Designing a minibinder against Agaricineae thioredoxin

Target, thioredoxin from Agaricineae: MPINTINSSEEFKRIINSGKPVVIDFFAAWCNNCRITYPFFEEFSKDAPGVDFWKLDIDDHPDVSKEIDIKSLPTFIFFRSGAKVGEVLGADPAGLHGLIQTAKKATA

Starting binder: NEEKEEKKEELKEQLELLDKMIEFLEKMKEKVKKKKDDDSEEEIKAIQAIIDGLEAQKEEVEELLNQ

Predicted structure:
Amino acid sequence: MPINTINSSEEFKRIINSGKPVVIDFFAAWCNNCRITYPFFEEFSKDAPGVDFWKLDIDDHPDVSKEIDIKSLPTFIFFRSGAKVGEVLGADPAGLHGLIQTAKKATA
Amino acid sequence: NEEKEEKKEELKEQLELLDKMIEFLEKMKEKVKKKKDDDSEEEIKAIQAIIDGLEAQKEEVEELLNQ
């Protein structure tokens, strides 16, 4: 099942404050490393029931990108209760796996 | 003891996962080579850089298993 795209700054705020662990893929369409890394994000998400997975195109939402201070792509951030708990910068499939496993453990 | 055996099994699982990631990326690289367009060379280099990073992580795991 494909991962849903965040469509507004308001939706972003609602998602990270939902009370569930959330991992968000911050990407851009021109980003080769984002495209290469995405299959890993999608595959690893299948092993983490209870975690919400979303993606956000930073070119569509520059206010969110500025607020979060995105400096490299892709960036994956684990949010809980509106706060950043952890992140993975760049194309790092092994790090991404670890981040998602950490989020999975937070659902207990 | 059981804790040391569990740690070694975790490292072996990490090694297996790293191998699967590399295999997937090698296949992705081969598909990109067959496209023969201008963007293929940059994409191949990006894929190879990720493979190289995973190979380095794999070496670290292998060293831990040999302790």
């Amino acid at each position: 099942m494909p991962i849903n795209t965040i469509n507004s700054s308001e939706e972003f705020k609602r998602i990270i404050n939902s009370g569930k662990p959330v991992v968000i893929d911050f990407f851009a369409a021109w980003c080769n490393n984002c495209r290469i890394t995405y299959p890993f994000f999608e595959e690893f998400s299948k092993d983490a029931p209870g975690v919400d997975f979303w993606k956000l195109d930073i070119d569509d939402h520059p206010d969110v990108s500025k607020e979060i201070d995105i400096k490299s792509l892709p960036t994956f951030i684990f949010f809980r209760s509106g706060a950043k708990v952890g992140e993975v910068l760049g194309a790092d499939p092994a790090g991404l796996h670890g981040l998602i496993q950490t989020a999975k453990k937070a659902t207990a | 003891n059981e804790e040391k055996e569990e740690k070694k099994e975790e490292l072996k699982e990490q090694l297996e996962l790293l191998d699967k990631m590399i295999e997937f990326l090698e296949k992705m690289k081969e598909k990109v080579k067959k496209k023969k367009d201008d963007d293929s060379e940059e994409e191949i280099k990006a894929i190879q850089a990720i493979i190289d990073g995973l190979e380095a992580q794999k070496e670290e795991v292998e060293e831990l298993l040999n302790q």

All structures and binding outcomes here are computed predictions, with no affinity measurements behind them.

What does methionine in place of the binder's Leu25 do?

Result: The substitution is predicted to be strongly damaging. In the starting design, the first baseline, Leu25 on helix 1 rests against the target's Phe40. With methionine, no reliable binding arrangement emerges. A compact, branched side chain may fit this ring better than a flexible one.

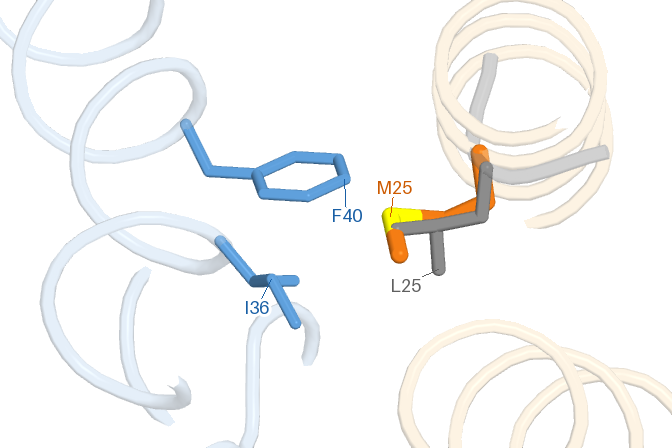
Methionine in place of Leu25 near target Ile36 and Phe40, with the old side chain gray, the new one orange and target residues blue. Here and below, any dashes link polar atoms that lie close in one sampled model; the text follows the consensus of the predictions, so the two can differ.

How does isoleucine in place of Met28, on binder helix 1, fare?

Result: It is predicted to be plainly damaging. Met28 lies against the target's Ile36, whereas the variant's placement is uncertain. Isoleucine is also hydrophobic, but it branches near the backbone and may lack the necessary reach.

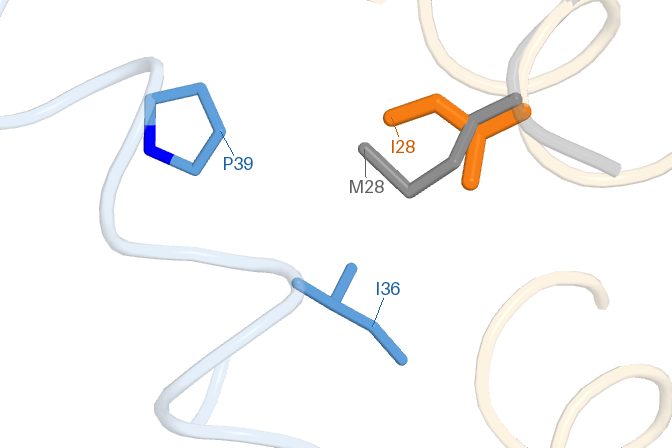
Isoleucine in place of Met28, with target Ile36 and Pro39.

What happens with phenylalanine in place of Met21, also on binder helix 1?

Result: This is predicted to be highly advantageous, and it becomes the baseline. Phe21 keeps methionine's contacts with the target's Phe40, Phe44, Pro93 and Ala94, and adds His97. A broad, rigid ring probably fills this largely hydrophobic, aromatic patch more completely.

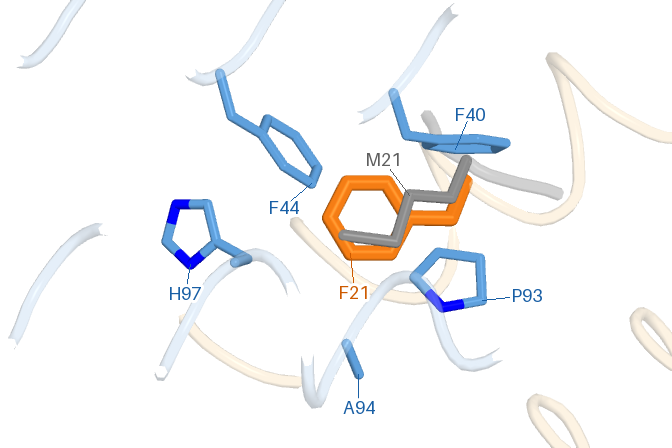
Phenylalanine in place of Met21, with target Phe40, Phe44, Pro93, Ala94 and His97.

What about aspartate in place of Glu43 with tryptophan in place of Leu54, both on binder helix 2?

Result: The pair is predicted to be severely damaging. In the baseline, Glu43 grazes the target's Asn32 and Ile36, and Leu54 grazes its Ala94. The variant has no dependable docked position. Tryptophan may be too bulky, but the shorter acid could also contribute.

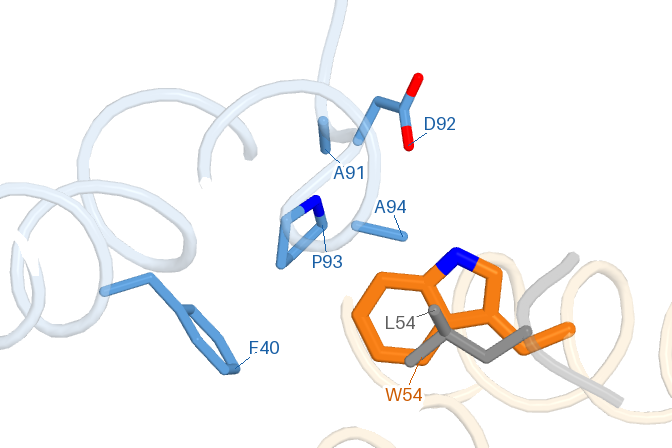
Tryptophan in place of Leu54, with target Phe40 and Ala91 through Ala94.

What follows from aspartate in place of the binder's Leu54, alone?

Result: This is predicted to be very damaging. Leucine only brushes the target's Ala94, yet without it the complex cannot be modelled with confidence. A charge may be costly beside this nonpolar surface, or leucine may help hold the binder's helices together.

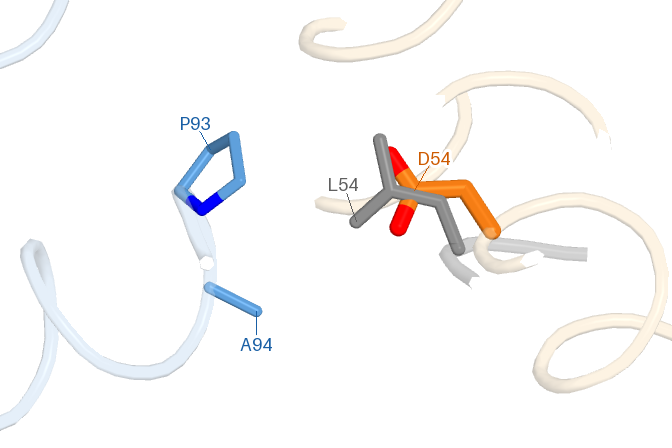
Aspartate in place of Leu54, with target Pro93 and Ala94.

How does the binder respond to asparagine in place of Leu18 and phenylalanine in place of Leu54?

Result: Together they are predicted to be heavily damaging. Both leucines, on helices 1 and 2 respectively, lightly touch the target's Ala94, and the variant finds no convincing fit. Added polarity at 18, added bulk at 54, or both could be responsible.

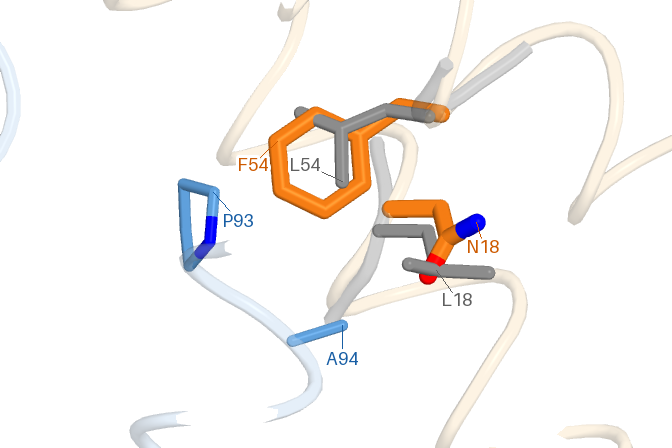
Asparagine in place of Leu18 and phenylalanine in place of Leu54, overlaid on the baseline pose near target Pro93 and Ala94.

What is the effect of leucine in place of Ile50, on binder helix 2?

Result: The swap is predicted to be strongly damaging. Ile50 nestles against the target's Ile36, Ala91 and Pro93, while the leucine variant cannot be placed reliably. These side chains are the same size, so the position of the branch probably matters.

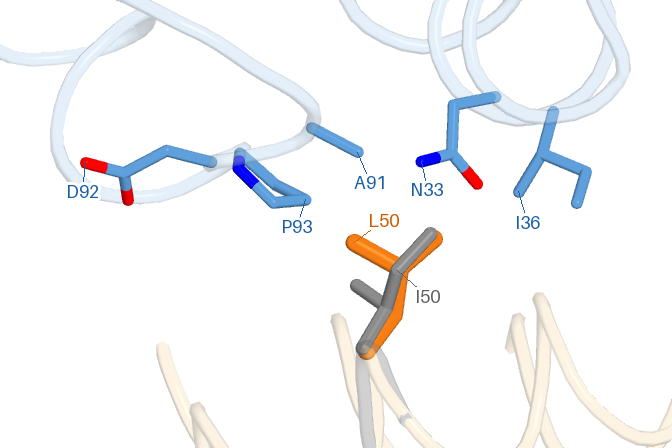
Leucine in place of Ile50, overlaid on the baseline pose near target Ile36, Ala91 and Pro93.

What do serine in place of Leu17 and leucine in place of Phe24 do on binder helix 1?

Result: They are predicted to be severely damaging. Ser17 loses leucine's contact with the target's His97. Leu24 still meets the target's Phe40 but gives up Pro39, which the binder's Met28 now touches. Both smaller side chains probably cover less surface, though their separate costs are unknown.

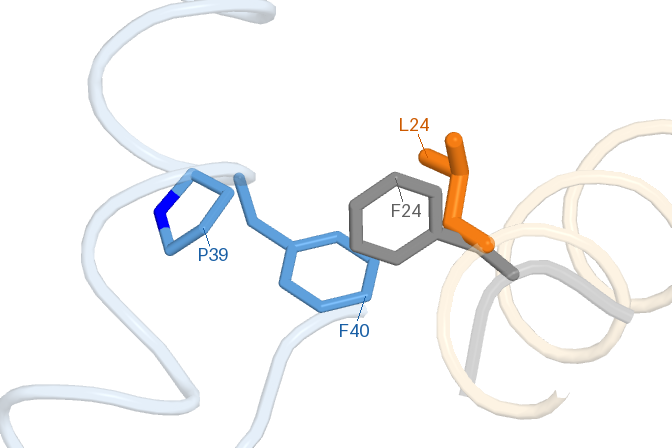
Leucine in place of Phe24, with target Pro39 and Phe40.

How does alanine in place of Gln57, on binder helix 2, turn out?

Result: It is predicted to be very damaging. Gln57 only skims the target's Asp92 and Ala94, yet the alanine variant has no well-defined binding position. Such light contacts do not explain so large an effect.

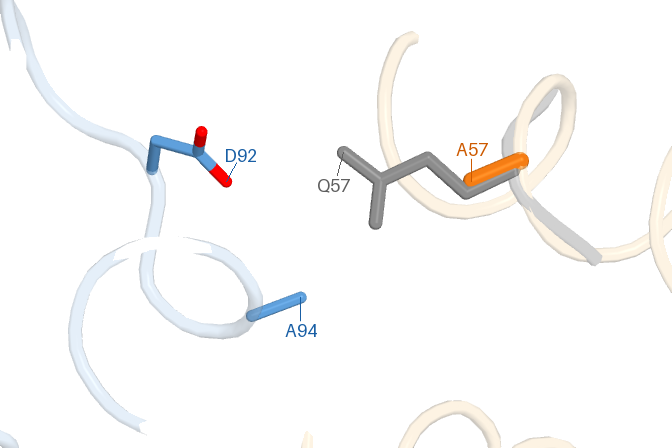
Alanine in place of Gln57, overlaid on the baseline pose near target Asp92 and Ala94.

What comes of phenylalanine in place of Leu25 with glutamine in place of Glu43 in the binder?

Result: The combination is predicted to be heavily damaging. Leucine's packing on the target's Phe40 and glutamate's light touch on Asn32 and Ile36 give way to an uncertain complex. This fits a preference for leucine's shape at 25, although the glutamine cannot be ruled out.

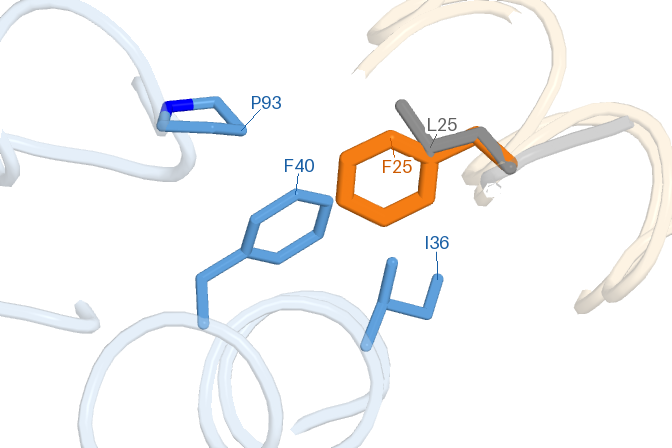
Phenylalanine in place of Leu25, overlaid on the baseline pose near target Ile36, Phe40 and Pro93.

What about threonine in place of Leu18 and isoleucine in place of Phe24 in the binder?

Result: These are predicted to be strongly damaging. The baseline's Leu18 grazes the target's Ala94 and its Phe24 covers Pro39 and Phe40, but the variant docks unconvincingly. Both new residues are smaller and branch near the backbone, which may weaken packing or the helix itself.

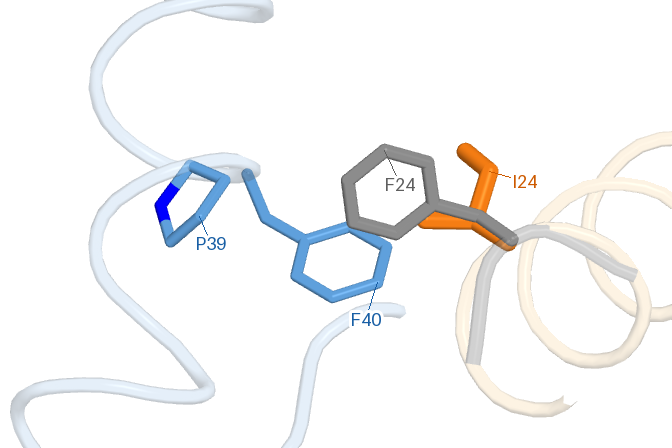
Isoleucine in place of Phe24, with target Pro39 and Phe40.

What does valine in place of the binder's Ile50 do?

Result: It is predicted to be plainly advantageous and joins Phe21 in the baseline. Of isoleucine's target partners, Ile36, Ala91 and Pro93, valine keeps only Pro93 in this model, but the binder's Leu54 now presses on Pro93 too. Valine retains the early branch that leucine lacks, and its smaller size may let helix 2 settle closer.

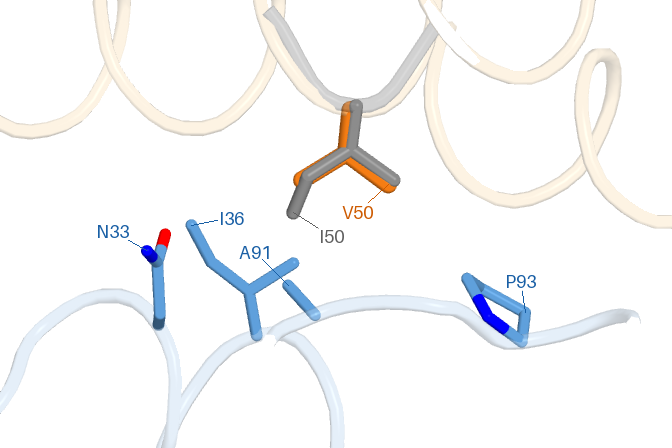
Valine in place of Ile50, with target Asn33, Ile36, Ala91 and Pro93.

How does tryptophan in place of the binder's Glu43 fare?

Result: This is predicted to be severely damaging. Glutamate sits at the fringe of the target's Asn32 and Ile36, and with tryptophan no trustworthy arrangement appears. The double ring may be too large for the space.

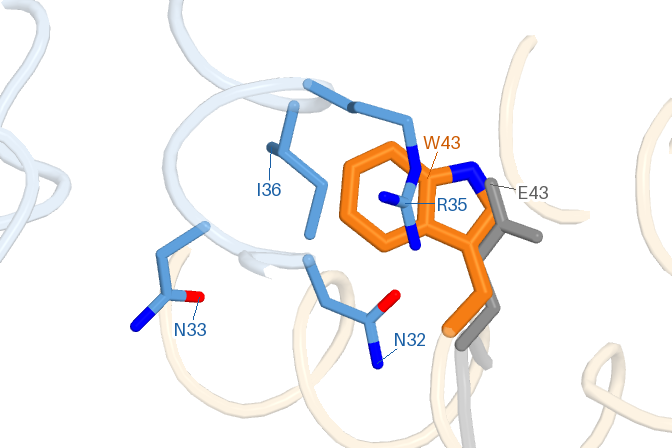
Tryptophan in place of Glu43, overlaid on the baseline pose near target Asn32, Asn33, Arg35 and Ile36.

What happens with leucine in place of Glu62, on binder helix 2?

Result: The substitution is predicted to be tolerated, with essentially no change, and is not kept. Neither residue makes lasting contact with the target, which probably explains the indifference.

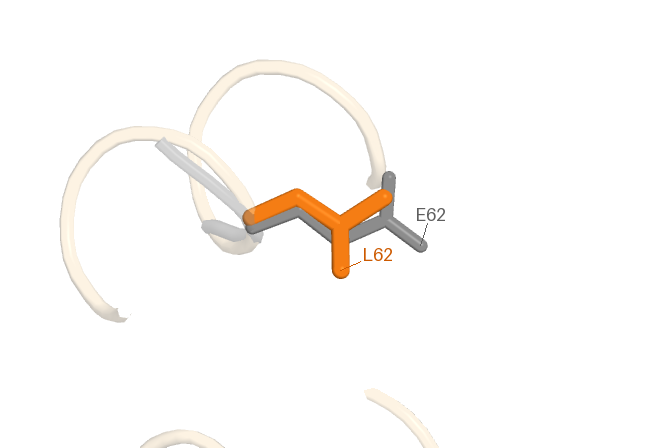
Leucine in place of Glu62, with no target residue close enough to draw.

What do phenylalanine in place of Glu43 and aspartate in place of Ala46 do on binder helix 2?

Result: The pair is predicted to be plainly advantageous, and both enter the baseline. Phe43 lies against the target's Asn32, Arg35 and Ile36, where glutamate only grazed Asn32 and Ile36. Ala46 brushed the target's Asn32, Asn33 and Ile36, whereas Asp46 packs against Asn32 and hydrogen-bonds to it. A single ring may fit where tryptophan does not, and aspartate suits an amide partner, but neither substitution is tested alone.

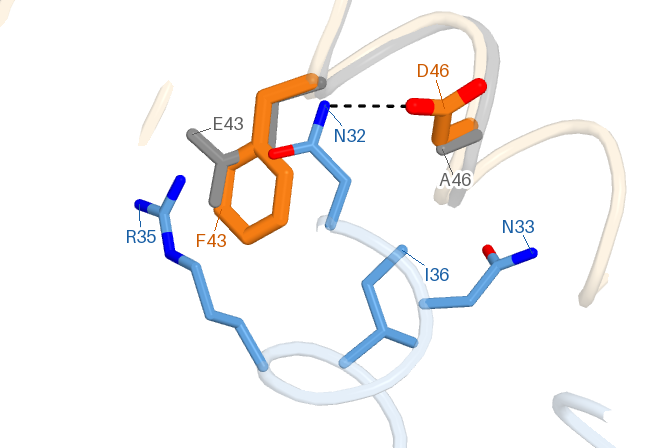
Phenylalanine in place of Glu43 and aspartate in place of Ala46, with target Asn32, Asn33, Arg35 and Ile36.

How does the binder take arginine in place of Met28 with aspartate in place of Lys31, on helix 1?

Result: These are predicted to be tolerated, leaving things about level, and are not carried forward. Arg28 trades methionine's packing on the target's Ile36 for hydrogen bonds to the backbone of Arg35 and Ile36. Position 31 has no stable target contact either way. Arginine, unlike isoleucine, may preserve methionine's flexible reach.

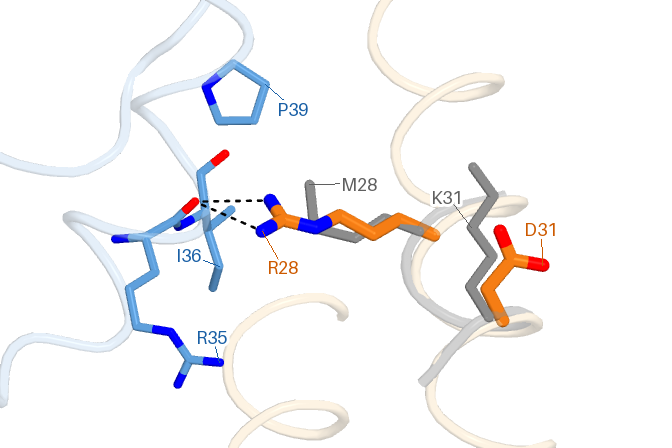
Arginine in place of Met28 and aspartate in place of Lys31, with target Arg35, Ile36 and Pro39.

The best design carries Phe21, Phe43, Asp46 and Val50. It is predicted to bind far better than the start, with a confidently modelled interface.

Final binder: NEEKEEKKEELKEQLELLDKFIEFLEKMKEKVKKKKDDDSEEFIKDIQAVIDGLEAQKEEVEELLNQ

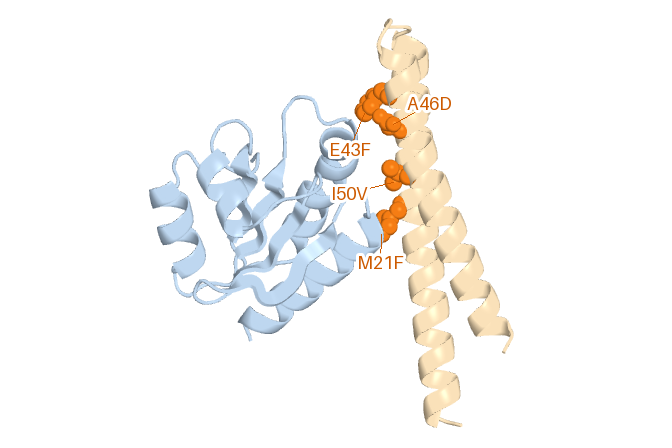
The final complex, with the target pale blue, the binder pale orange and the changed side chains as orange spheres.

Against this target, the predictions favor closely fitted hydrophobic side chains. On binder helix 1, Phe21 fills the patch formed by the target's Phe40, Phe44, Pro93, Ala94 and His97. Around it, Leu17 meets the target's His97, Phe24 covers Pro39 and Phe40, and Leu25 rests on Phe40. Binder position 28 seems to need a long, flexible side chain reaching the target's Ile36.

On binder helix 2, they favor small, branched Val50, which in the final model touches the target's Ile36, Ala91 and Pro93. It is flanked by the binder's Ile47 on Ile36 and Leu54 on Pro93. Near the target's Asn32, the favored pairing is an aromatic ring in Phe43 and a hydrogen-bond acceptor in Asp46.

The predictions argue against methionine at binder position 25, isoleucine at 28, tryptophan at 43, leucine at 50, aspartate at 54 and alanine at 57. Shrinking the binder's Leu17, Leu18 or Phe24, or enlarging Leu25 or Leu54, also looks risky, though that evidence comes only from paired substitutions.